# Replacements in a nanobody directed at a TusA family sulfurtransferase

The binder covers a mostly helical surface on a TusA family sulfurtransferase from an unclassified Frankia. Proline and other nonpolar side chains lie there among arginines and an aspartate, next to a cysteine-bearing loop. All structures here are computed, and each effect on binding comes from a calculation on the interface, not from an experiment.

Target sequence: MTPSDAGTSAADHSGHDDRAAGHTDHTGHGAAWDGSQLTVDARGHRCPLPVIELARRIREVDVNADLQLWADDPAAAYDIPAWCRMRANTLVATRELASGGTAYLVRRCS

Starting nanobody: DVQLQASGGGSVQAGGSLRLSCVASQNISEIIAMGWYRQVPGSQRERVALIYLAGTDYAGSVEGRFTISRDNAKNSIYLQMNNLKPEDSAVYYCRAFGLDAYWGQGTQVTVSS

Modelled complex:
Amino acid sequence: MTPSDAGTSAADHSGHDDRAAGHTDHTGHGAAWDGSQLTVDARGHRCPLPVIELARRIREVDVNADLQLWADDPAAAYDIPAWCRMRANTLVATRELASGGTAYLVRRCS
Amino acid sequence: DVQLQASGGGSVQAGGSLRLSCVASQNISEIIAMGWYRQVPGSQRERVALIYLAGTDYAGSVEGRFTISRDNAKNSIYLQMNNLKPEDSAVYYCRAFGLDAYWGQGTQVTVSS
Repeated sequence: MTPSDAGTSAADHSGHDDRAAGHTDHTGHGAAWDGSQLTVDARGHRCPLPVIELARRIREVDVNADLQLWADDPAAAYDIPAWCRMRANTLVATRELASGGTAYLVRRCS
Repeated sequence: DVQLQASGGGSVQAGGSLRLSCVASQNISEIIAMGWYRQVPGSQRERVALIYLAGTDYAGSVEGRFTISRDNAKNSIYLQMNNLKPEDSAVYYCRAFGLDAYWGQGTQVTVSS
């Protein structure tokens, strides 16, 4: 009862109080995929920088966990899948961001 | 640790051609991207051409005149430079991108009018 629902974690459960999480700070992607362990915003950078950042940051997530990479260089649509194949990681999904660019959900497989 | 050795620079009259080569000390098949940058004294190095996993990119000033290519069997990339202009004169550097970035030694290109 009660003290615990007093809401230190009112940010809470499956509910995601966007504002409390702070992760909506100009990212605008709270709707992309809530389950990723890490979101990396590489918009504004030309290839190969988004893929380099993906390669660096994928080591920060657990094996079988997901990283979300945001990029707006059109070449990323080809380069990110190629990188995933080279490293035997999985490109799980892509999604257009309302704020511009594309989100790429990448699962670390090893 | 990747060491890069650039070569092929030289002097040429405007309108001429040169081909730069860059040999990596290790297998480049796991490198994310490689490319060429150039620098004139007093300026920042500027990107000239990149070759990455699924494509290439060129500076606007060289597009249509320069072609980057990769030969994994020789651990090399190349820059074919055609229709050279005096403003192409610079020291050209090879660069490789993996988890870290690496520079090669420069090779001088001089285009006389």

Numbering runs sequentially along each chain, not by an antibody scheme. Each mutant is made from and compared with the reference, the best design so far.

1. I31F+L53I is predicted to weaken binding. In the reference, CDR1 residue Ile31 has no lasting target contact, while Leu53 in CDR2 rests against target Ala82 and Trp83 and hydrogen-bonds through its backbone to Asp79. The mutant cannot be placed reliably, so contacts do not explain the loss.

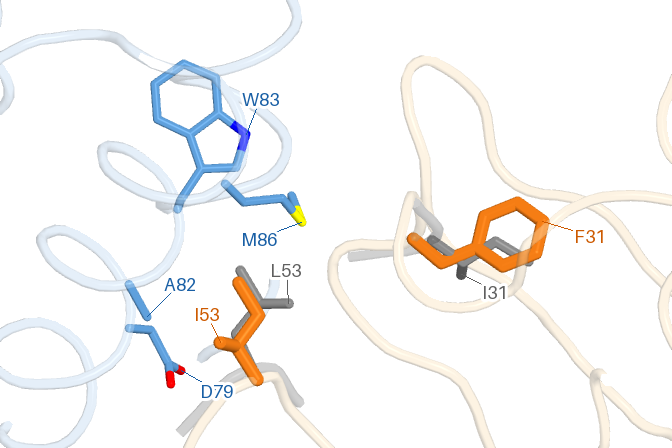
L53I and I31F with target Asp79, Ala82, Trp83 and Met86; old side chains are gray, new ones orange and target residues blue. These views use one predicted model apiece and draw its polar contacts as dashes; the description keeps to bonds found in a majority of the models.

2. L53I+L99M is expected to hurt. Leu99 in CDR3 normally meets target Ala55 and makes a backbone hydrogen bond to Arg56. Methionine is also nonpolar, but more flexible. With the mutant's position uncertain, neither replacement can be singled out.

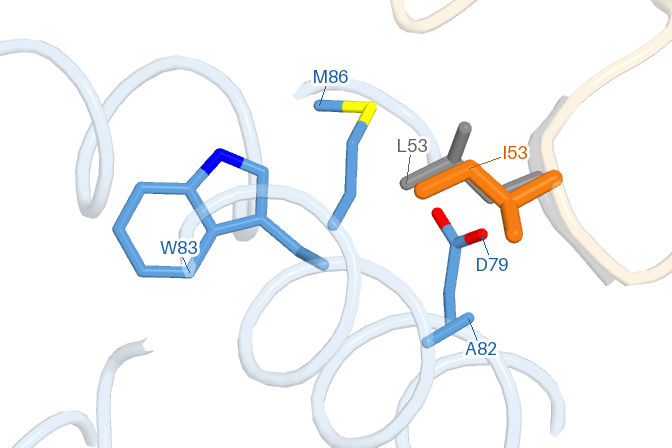
L53I, overlaid on the reference pose, with target Asp79, Ala82, Trp83 and Met86.

3. L53I+F97Y leaves predicted binding about the same. Ile53 keeps target Ala82 and Trp83 and reaches Met86, but loses the backbone bond to Asp79. In CDR3, Tyr97 covers target Pro48 and Ile52 as phenylalanine did, so the added hydroxyl seems tolerated.

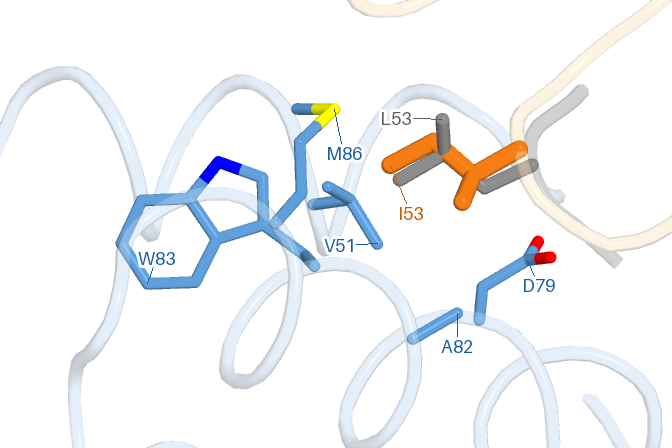
L53I with target Val51, Asp79, Ala82, Trp83 and Met86.

4. I32V+D57Y brings a large predicted loss. Ile32 in CDR1 fits against target Val51, Ile52 and Trp83, and Asp57 in CDR2 forms a salt bridge with target Arg46. Shortening one and neutralizing the other could each be costly, but no dependable model of the complex emerges.

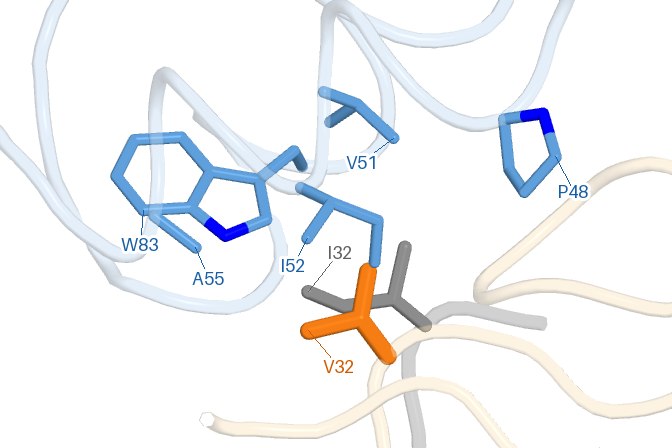
I32V with target Pro48, Val51, Ile52, Ala55 and Trp83.

5. I32Y+Y52W+L53I is expected to make little difference, although the nanobody adopts a different pose. In CDR2, Tyr52 lay against target Cys47, Ala75 and Asp79; Trp52 meets Cys47 and Pro48 and hydrogen-bonds to Asp79. Tyr32 also bonds to that aspartate and spreads from target Pro48 to Met86, while Ile53 only grazes Ala82 and Met86. The new contacts may simply offset those surrendered.

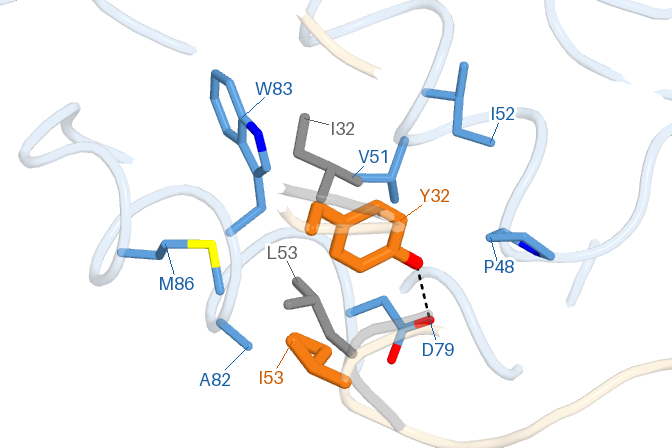
I32Y and L53I, with the old binder overlaid on the new pose, near target Pro48, Val51, Asp79, Trp83 and Met86.

6. Y52R+L53I is predicted to strengthen binding greatly and becomes the reference. Arg52 retains contact with target Ala75 and Asp79 and adds a salt bridge to the aspartate, which tyrosine could not form. Ile53 stays against target Ala82 and Trp83, and Glu30 in CDR1 gains a salt bridge to target Arg87. Since earlier mutants containing L53I gave no gain, arginine is the likelier cause, though it is not tested alone.

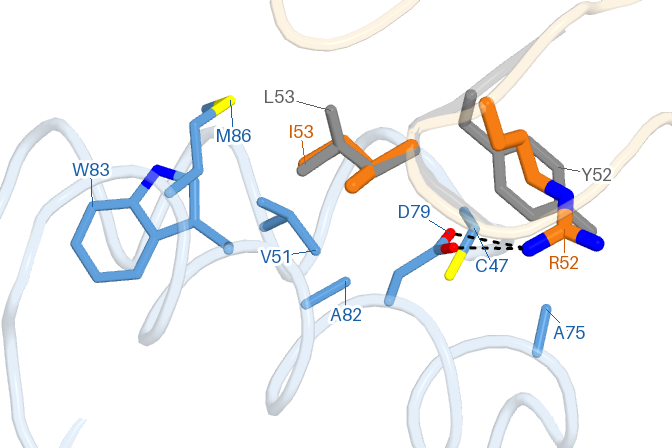
Y52R and L53I with target Cys47, Ala75, Asp79, Ala82 and Trp83.

7. L50F+R52Q+D100Y is predicted to destabilize the complex severely. Leu50 in CDR2 only brushes target Cys47 and Pro48, and Asp100 in CDR3 is marginally in touch with target Arg56. Glutamine lacks the charge that pairs Arg52 with target Asp79, a plausible cost, but the mutant's placement is too uncertain to confirm it.

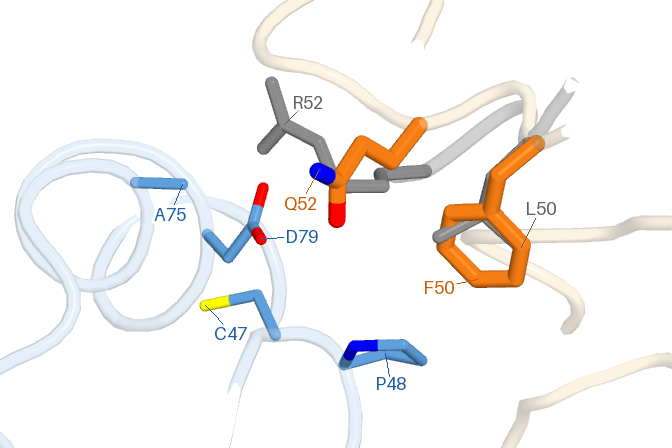
R52Q and L50F with target Cys47, Pro48, Ala75 and Asp79.

8. E30Y+I32W+L50N is expected to hurt badly. Tyr30 gives up the salt bridge to target Arg87 and finds no stable partner, while Asn50 remains as peripheral as leucine was. Trp32 extends beyond target Val51 and Ile52 to Ala55, Trp83 and Met86. Broader nonpolar contact apparently fails to compensate for the lost charge pair, or the large ring carries its own cost.

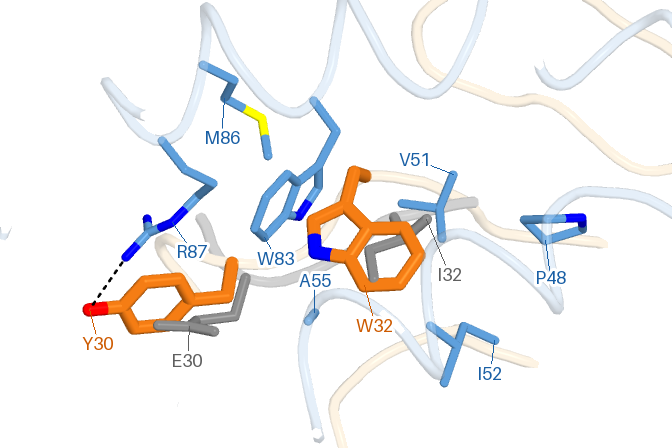
I32W and E30Y with target Val51, Ile52, Ala55, Trp83, Met86 and Arg87.

9. For R52Y+F97V+L99Y, the predicted loss is large. The replacements remove the charge facing target Asp79, shrink the side chain covering target Pro48 and Ile52, and put a bulky ring where leucine met target Ala55 and Arg56. Without a trustworthy pose, their effects cannot be separated.

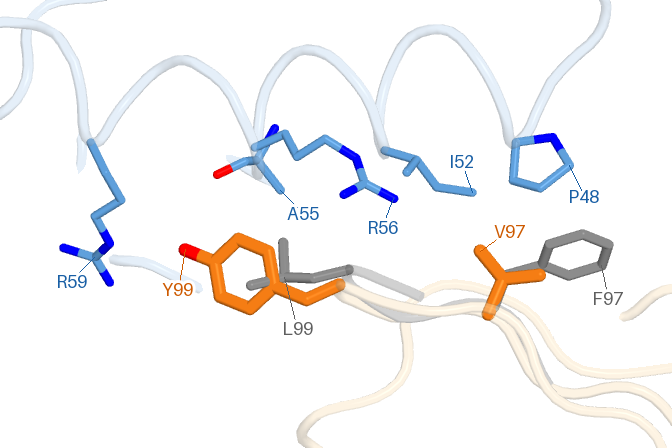
L99Y and F97V, overlaid on the reference pose, with target Pro48, Ile52, Ala55, Arg56 and Arg59.

10. I32Y+R52N+L99M is predicted to weaken binding sharply. Asparagine is short and neutral and cannot reproduce the salt bridge to target Asp79. The side chains facing target Val51 and Ala55 change too, and the binding geometry is unresolved, so this explanation is tentative.

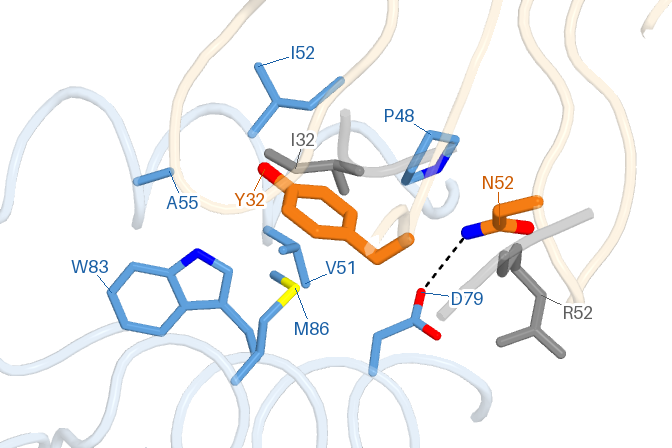
I32Y and R52N with target Pro48, Val51, Ile52, Asp79 and Trp83.

11. L50M+I53L+F97M is expected to help, and all three replacements are carried forward. Met50 settles against target Pro48, which leucine only skimmed. Leu53 and Met97 keep their predecessors' partners, while Ile32 regains contact with target Trp83 and Arg52 reaches target Cys47. A closer nonpolar fit may account for the gain.

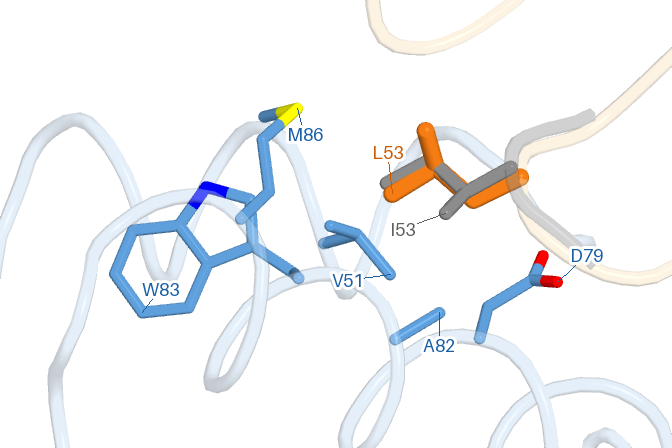
I53L with target Val51, Asp79, Ala82, Trp83 and Met86.

12. E30L+R52Y+L53F gives a heavy predicted loss. Leu30 scarcely reaches target Arg87, and Tyr52 trades the salt bridge with target Asp79 for a hydrogen bond to the Cys47 backbone. Phe53 adds contact with target Met86, but neighboring Ala54 loses its backbone bond to Asp79. The forfeited polar interactions probably outweigh the additions.

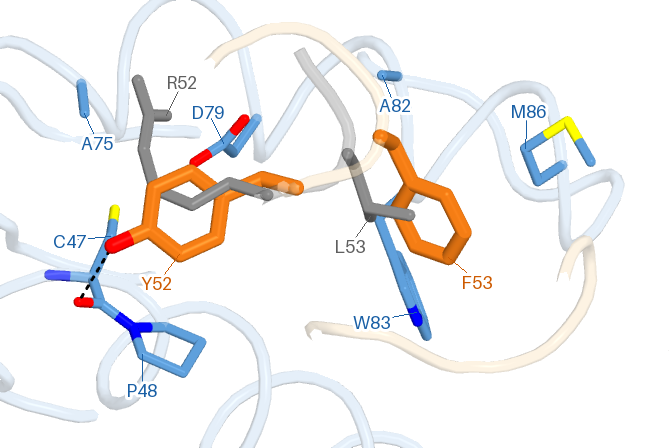
L53F and R52Y with target Cys47, Pro48, Asp79, Ala82, Trp83 and Met86.

13. I31F+M97Y+G98P is predicted to stabilize the complex and becomes the reference. Tyr97 covers target Pro48 and Ile52, as methionine did. Phe31 makes no persistent contact, nor does Pro98, whose predecessor just touched target Ile52. Elsewhere, Glu30 and Leu53 reach target Met86 and Asp57 recovers its salt bridge to Arg46, though Leu99 loses its backbone bond to Arg56. The benefit may be indirect, perhaps through proline stiffening CDR3.

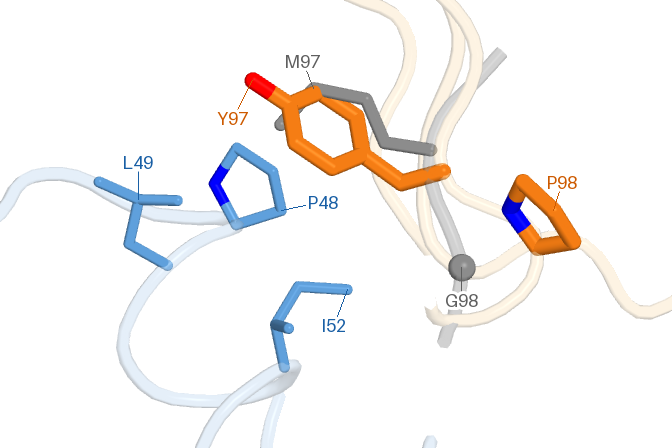
M97Y and G98P with target Pro48, Leu49 and Ile52.

14. A33D+D57Y is expected to hurt considerably. Ala33 in CDR1 sits against target Pro48, a nonpolar setting poorly suited to a carboxylate, and Tyr57 cannot keep the salt bridge to target Arg46. Both explanations are inferences, since the mutant has no well-defined pose.

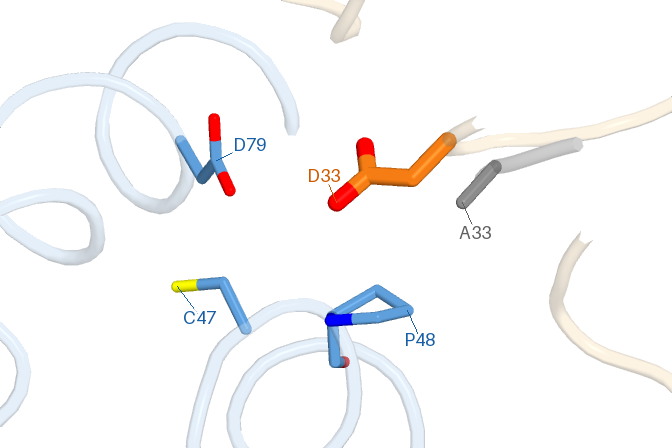
A33D with target Cys47, Pro48 and Asp79.

15. R52V+G55R+Y97E produces a predicted loss. Val52 touches only target Pro48, but Arg55, replacing a CDR2 glycine that hardly met the target, takes over the salt bridge to Asp79. Glu97 keeps contact with target Ile52 and loses Pro48. The relocated charge may limit the damage, while a carboxylate seems a poor cover for this nonpolar patch.

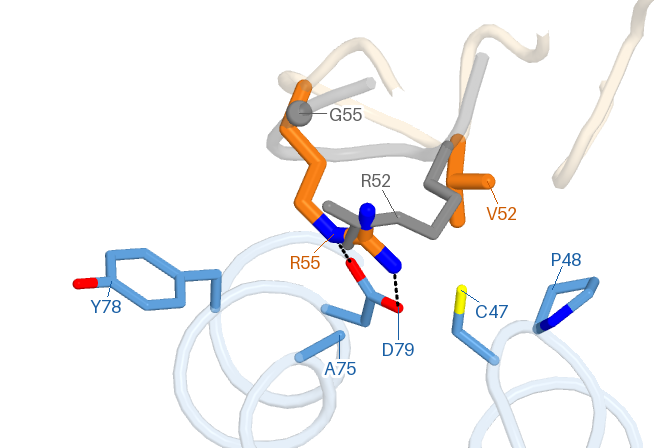
R52V and G55R with target Cys47, Pro48, Ala75, Tyr78 and Asp79.

16. E30Y+R52S+D100N is predicted to destabilize the complex markedly. In the reference, these positions form salt bridges with target Arg87, Asp79 and Arg56, respectively, and every replacement is neutral. Lost charge pairing is a reasonable explanation, although the mutant cannot be positioned with any certainty.

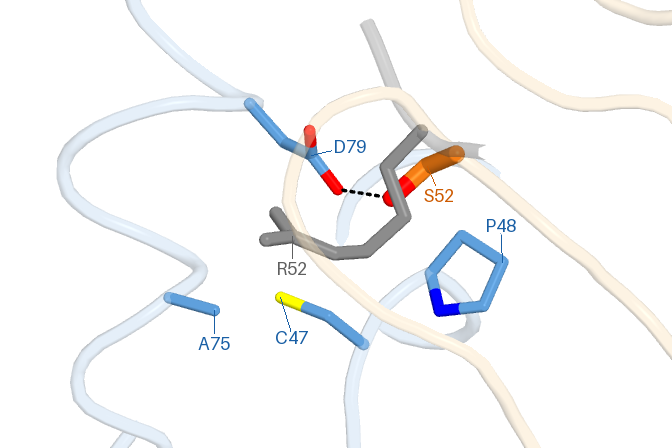
R52S with target Cys47, Pro48, Ala75 and Asp79.

17. R52I+L53Y+L99I is predicted to weaken binding greatly. The nanobody shifts, and its Ile52 lies against target Cys47, Pro48 and Asp79 with no charge to offer the aspartate. Tyr53 keeps target Trp83 and Met86 but loses Ala82, and Ile99 has only glancing contact with target Ile52 and Arg56. Poorer packing probably compounds the missing salt bridge.

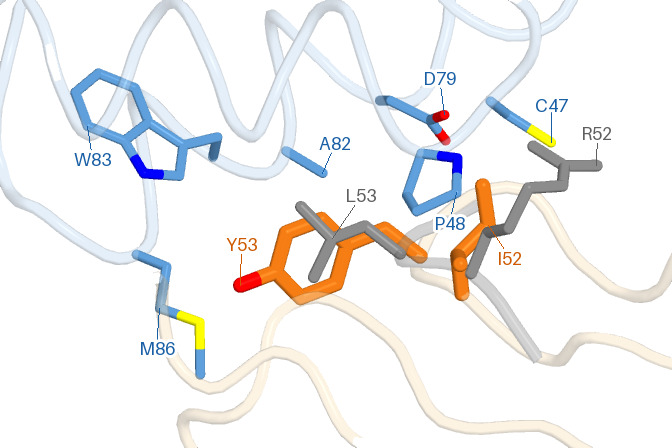
L53Y and R52I, with the old binder overlaid on the new pose, near target Cys47, Pro48, Asp79, Ala82, Trp83 and Met86.

The best design is mutant 13, which carries I31F+L50M+Y52R+F97Y+G98P relative to the start. Its interface is modelled with confidence, and its predicted binding is far stronger than that of the starting nanobody.

Final nanobody: DVQLQASGGGSVQAGGSLRLSCVASQNISEFIAMGWYRQVPGSQRERVAMIRLAGTDYAGSVEGRFTISRDNAKNSIYLQMNNLKPEDSAVYYCRAYPLDAYWGQGTQVTVSS

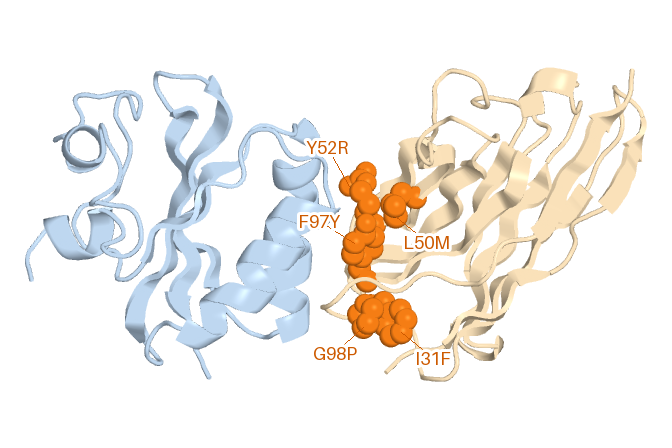
The final complex, with the target pale blue, the binder pale orange and side chains that differ from the start as orange spheres.

For this target, the predictions favor a nonpolar center flanked by complementary charges. The clearest preference is for binder Arg52 opposite target Asp79, which also bonds to the backbone of binder Ala54. Every mutant that removes this arginine is predicted to lose ground, though always with other replacements present. Acidic side chains at binder positions 30, 57 and 100 suit target Arg87, Arg46 and Arg56, respectively.

The nonpolar center is served by binder Ile32 against target Val51, Ile52 and Trp83, a small Ala33 against Pro48, and tyrosine, phenylalanine or methionine at 97 over Pro48 and Ile52. Leucine or isoleucine at binder position 53 suits the helix bearing target Ala82 and Trp83, and Leu99 suits Ala55 and Arg56. Met50, Phe31 and Pro98 accompany predicted gains, but their individual contributions are unknown. The predictions discourage placing carboxylates against target Pro48 and trading salt bridges for bulky neutral side chains, even when the trade covers more surface.